Nanobody variants against adenosylmethionine decarboxylase

The target is adenosylmethionine decarboxylase from Rhodobacterales: MDQFIPGTHLLIDHRGGKGMTDAALLEKVMRGAAEAAGATVLSAHFHSFPDRAGVTGVLLLAESHISVHTWPEHDYAAFDIFVCGEGTGKKAADYLARALLPDWTQIRAVQRNHFSHPVS

The starting nanobody, numbered sequentially along its chain: EVQLVESGGGVVQPGGSLRLSCAASGFTIDGLSLYWYRQAAGIERELIASIGDDGDTDYVDSVKGRFTISRDNSENTMYLQMNSLRAEDTGLYYCATYYKRGTRQKAVWGQGTLVTVSS

None of these binders has been made or tested, so every structure and binding effect here is a prediction.

1. Problem: What does Y98F, which removes a hydroxyl from the binder's CDR3, do to the starting parent? Solution: Computed binding goes down sharply. Y98 rests against target A97, P102 and T105 and hydrogen bonds to the P102 backbone. The variant cannot be placed reliably on the target, which suggests that the hydroxyl is an important anchor.

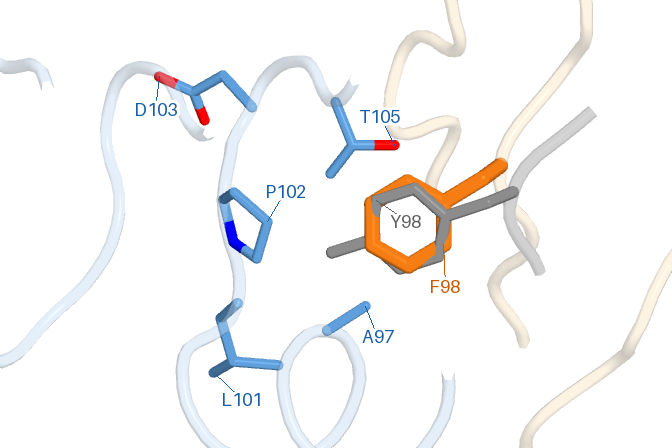
Y98F beside target A97, P102 and T105, with the old side chain gray, the new one orange and target residues blue. In every panel, a dashed line is a polar contact in that particular model; the text goes by what most predictions agree on, which may be fewer bonds.

2. Problem: How does Q105W fare in CDR3? Solution: Predicted affinity is lower. The tryptophan keeps the backbone hydrogen bond to target T105 and adds packing against it. The contacts do not explain the loss, though the ring may be too bulky beside this target strand.

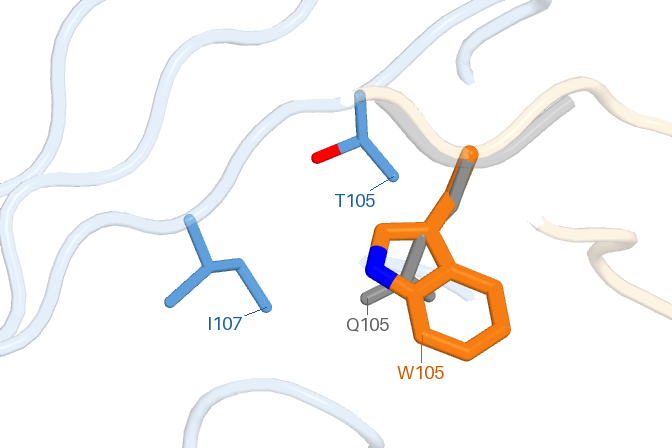
Q105W with target T105 and I107.

3. Problem: What about Q105S at the same position? Solution: Predicted binding is improved, and this variant becomes the parent. The backbone bond to target T105 stays, and another forms between binder T103 and target I107. A smaller side chain may let the two backbones pair more easily.

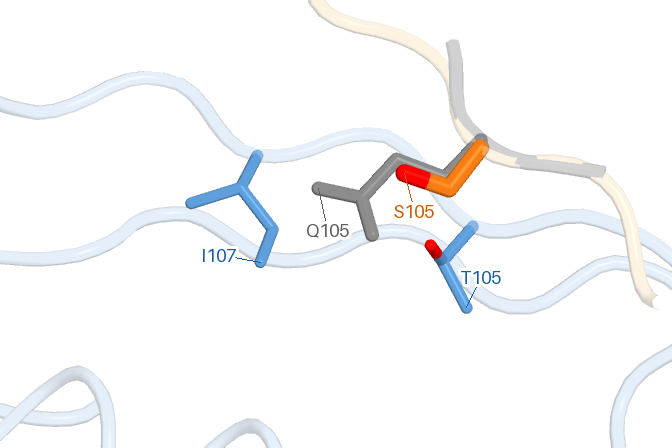
Q105S with target T105 and I107.

4. Problem: What follows when T103V swaps a CDR3 hydroxyl for a methyl? Solution: Predicted binding is essentially unchanged, and the parent stays. The backbone bond to target I107 gives way to packing against target Q106, so that bond appears replaceable.

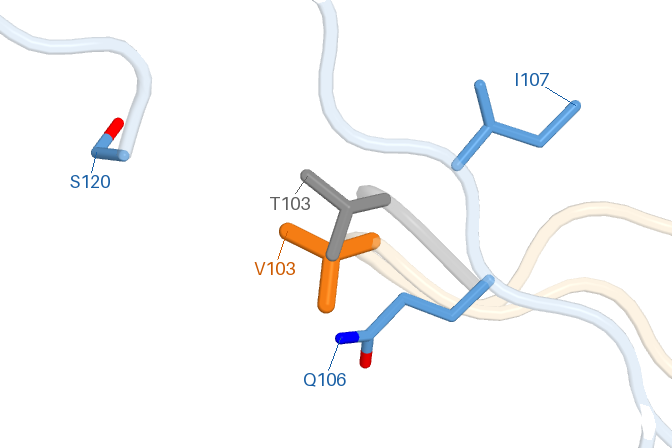
T103V near target Q106 and I107.

5. Problem: How does R101W, an aromatic ring in CDR3, compare? Solution: It comes out about level in the prediction and is not kept. Tryptophan lies against target W104, which arginine only grazes. However, binder R104 loses its contact with W104, and binder D56 its salt bridge to target K91, perhaps cancelling any gain.

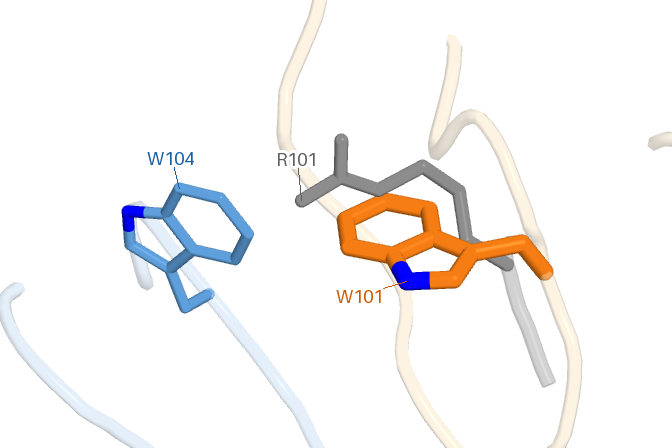
R101W beside target W104.

6. Problem: What does reversing a CDR3 charge with R104E do? Solution: Computed binding hardly moves, so arginine stays. Both side chains lie against target W104 and Q106. The hydrogen bond shifts from Q106 to W104, while binder K106 loses contact with W104. Charge seems to matter little here.

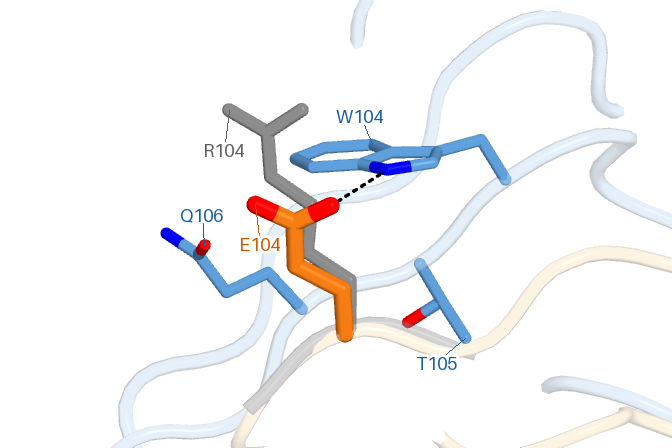
R104E with target W104, T105 and Q106.

7. Problem: How does S50W, a much larger residue in CDR2, fare? Solution: Predicted affinity is about the same, and serine is retained. Either residue touches target R98, but the variant lacks the salt bridge from binder D58 to that arginine. Packing by the ring may make up the difference.

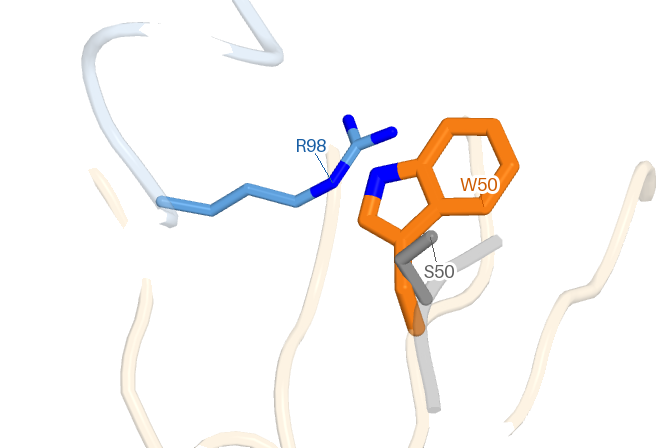
S50W beside target R98.

8. Problem: What happens when D53S removes a CDR2 charge? Solution: The mutation is predicted to impair binding. D53 forms a salt bridge with target K90, whereas serine finds no lasting partner. The bridge from binder D56 to target K91 also disappears, so weaker attraction to these lysines is a likely cause.

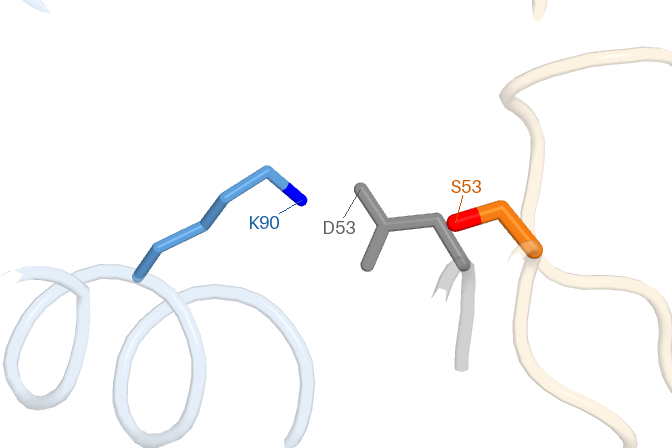
D53S beside target K90.

9. Problem: What is the effect of S33N in CDR1? Solution: Computed binding goes up, and S33N joins Q105S in the parent. Asparagine keeps the hydrogen bond to D94 on the target helix and also nestles against it, while binder Y35 gains both kinds of contact with D94. These gains apparently outweigh losing the salt bridge from binder D53 to target K90.

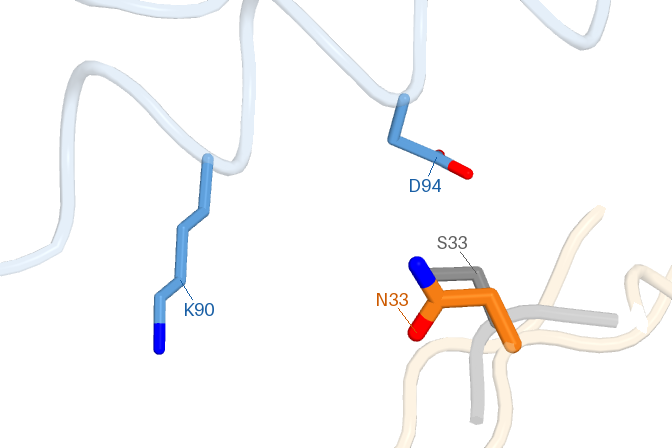
S33N with target K90 and D94.

10. Problem: How does the CDR2 charge reversal D56R compare? Solution: It comes out behind in the prediction. The salt bridge to target K91 is lost, and arginine, plausibly repelled by that lysine, makes no stable contact. Binder Y35 also lets go of target D94, and binder D58 of target R98.

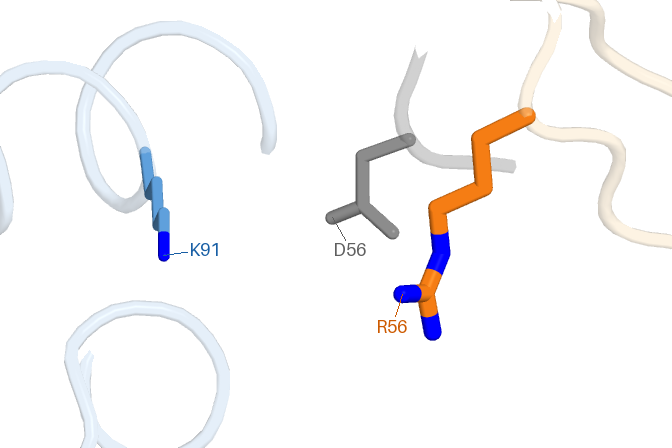
D56R beside target K91.

11. Problem: What does R104K, another positive residue in CDR3, do? Solution: Predicted binding is effectively unchanged, as is the parent. Arginine here touches and hydrogen bonds to target Q106. Lysine drops the bond but lies against both target W104 and Q106, seemingly an even trade.

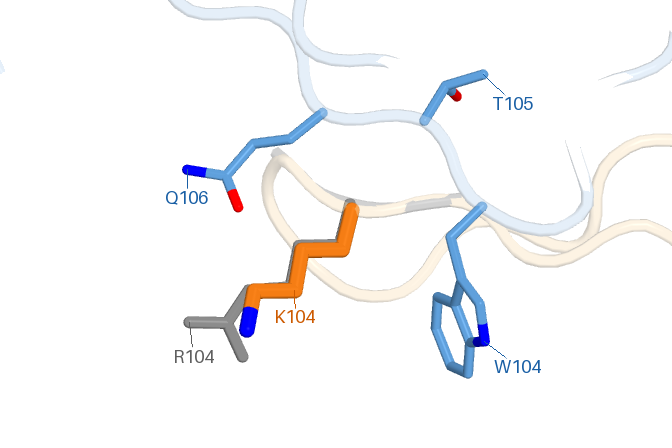
R104K with target W104, T105 and Q106.

12. Problem: What happens when N33H puts a ring in CDR1? Solution: Predicted affinity is far lower. Histidine still hydrogen bonds to target D94, but the packing there is gone, as are binder Y35's contacts with D94 and binder D56's bridge to target K91. The ring probably disturbs the fit along the helix.

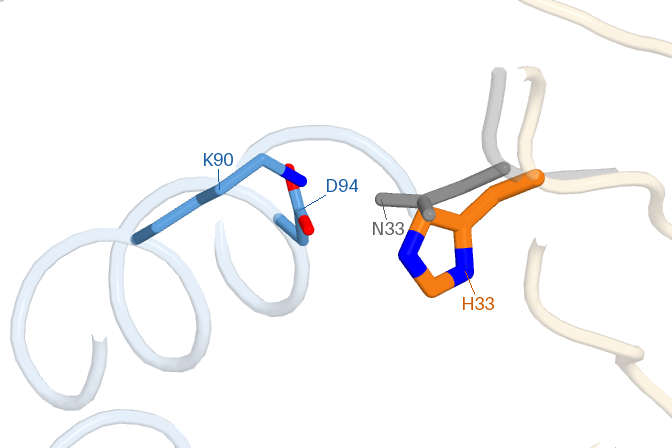
N33H with target K90 and D94.

13. Problem: How does trimming a CDR3 methyl with T103S fare? Solution: Computed binding holds about steady, and threonine stays. Serine loses the backbone bond to target I107 and only brushes target T105, Q106 and I107, again suggesting that this bond contributes little.

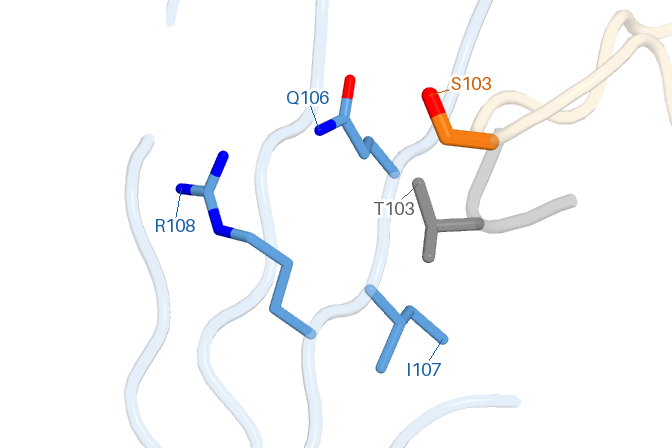
T103S near target Q106, I107 and R108.

14. Problem: What does S105N do in CDR3? Solution: The prediction is roughly a tie, so serine remains. Asparagine adds a hydrogen bond to target T105 alongside the backbone one. Binder R104, however, now sits near the similarly charged target R15, which may offset it.

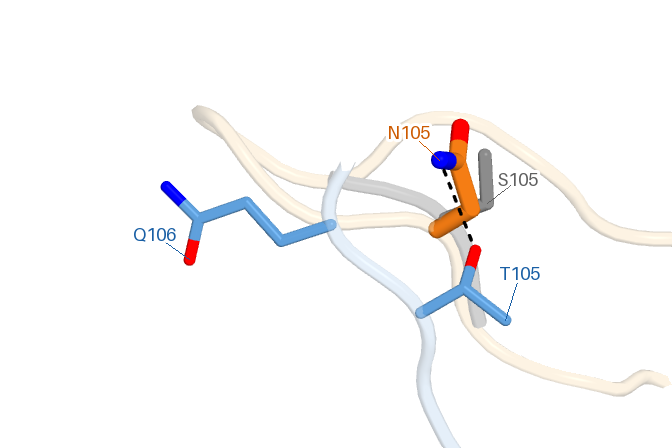
S105N with target T105 and Q106.

15. Problem: How does A107L, a larger hydrophobic residue in CDR3, compare? Solution: Predicted affinity is higher, and the mutation is carried into the parent. Leucine preserves the packing and backbone bond with target D103 and also reaches target L101. Binder Y98 gains a hydrogen bond to the backbone of target A97. Fuller cover of the nonpolar L101 probably helps.

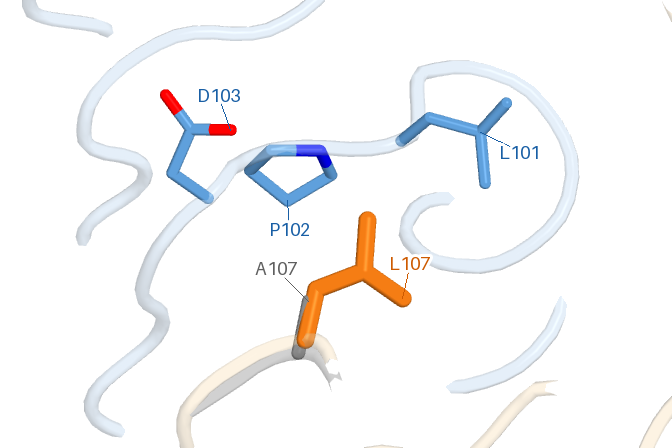
A107L with target L101, P102 and D103.

16. Problem: What does another CDR3 leucine, T103L, do? Solution: Predicted binding stays much the same, and the mutation is not adopted. Threonine and leucine each only skim target Q106, so the larger side chain seems to have little to engage.

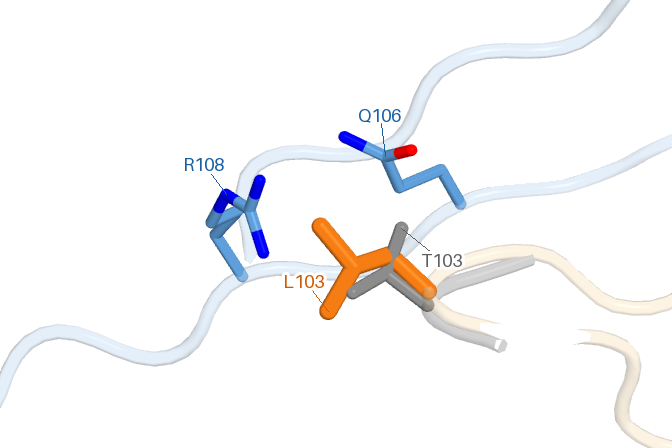
T103L near target Q106 and R108.

17. Problem: What follows when S50D adds an acid to CDR2? Solution: Predicted binding is reduced. Aspartate turns a glancing contact with target R98 into packing and a salt bridge, so the contacts do not account for the result. Burying a charge near binder D58, which already pairs with that arginine, may cost more than it returns.

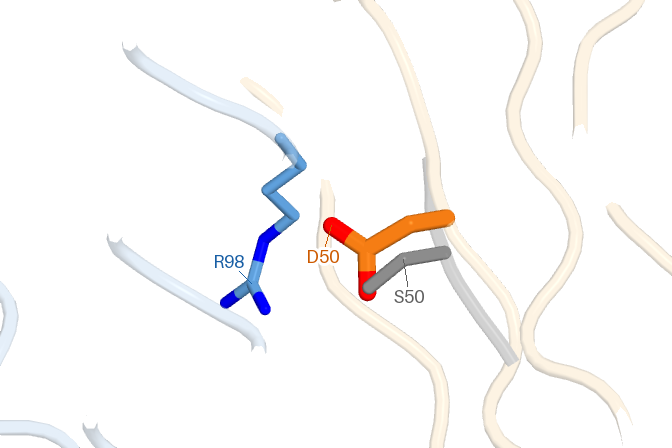
S50D beside target R98.

18. Problem: How does R101K fare in CDR3? Solution: Computed binding is about equal, and the parent keeps arginine. Both residues lean against target W104, and either long side chain appears able to cover that ring.

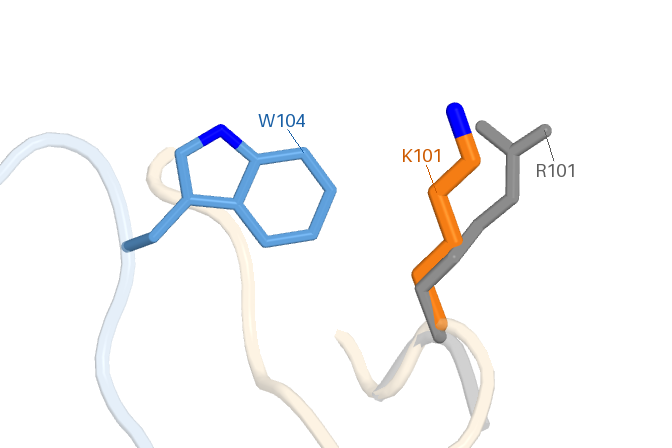
R101K beside target W104.

19. Problem: What happens when N33D turns the CDR1 amide into an acid? Solution: The variant falls far behind in the prediction. Aspartate forms a salt bridge with target K90 but puts a negative charge beside target D94, and repulsion is the likely cost. Binder positions 33 and 35 lose their hydrogen bonds and packing with D94, and binder D56 loses its bridge to target K91.

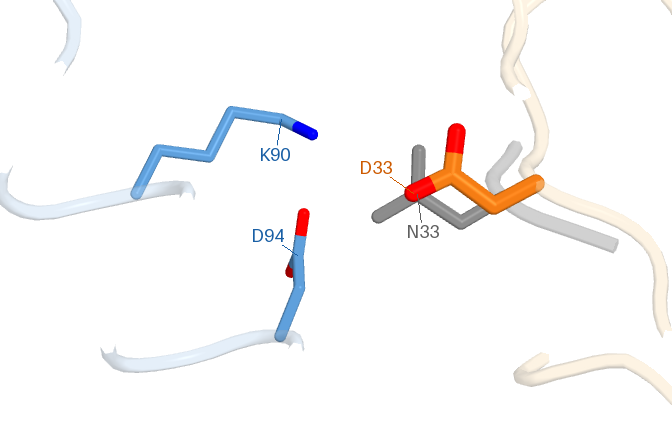
N33D with target K90 and D94.

The best design overall is S33N/Q105S/A107L, with a confidently modelled interface and much higher predicted affinity than the start: EVQLVESGGGVVQPGGSLRLSCAASGFTIDGLNLYWYRQAAGIERELIASIGDDGDTDYVDSVKGRFTISRDNSENTMYLQMNSLRAEDTGLYYCATYYKRGTRSKLVWGQGTLVTVSS

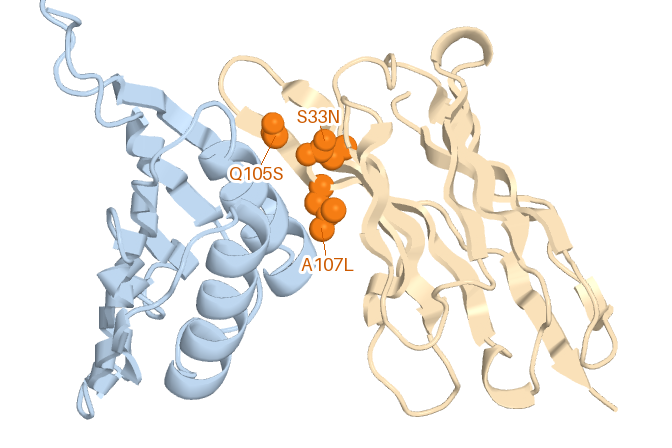
The final complex, with the target pale blue, the binder pale orange and the side chains that differ from the start as orange spheres.

Along the target helix, the predictions favor a close polar fit. Binder N33 and Y35 share target D94, and at position 33 asparagine beats serine, while histidine and aspartate fall far below asparagine. Binder D54 and D56 pair with target K91, and binder D58 with target R98. Removing the acid at binder position 53 or reversing it at 56 is disfavored, but so is adding one at 50, despite its new salt bridge.

In CDR3, the predictions favor tyrosine at 98, with its hydroxyl available to the target backbone. Binder positions 105 and 107 pair backbone to backbone with the target strand. The first suits a small polar residue, serine or asparagine, over glutamine or tryptophan. The second suits leucine, which joins framework Y37 and W109 around target L101. Binder positions 101, 103 and 104 tolerate every substitution tried, with no clear gain. The changes most worth avoiding, by these predictions, are removing the hydroxyl of binder Y98 and placing histidine or an acid at position 33, against target D94.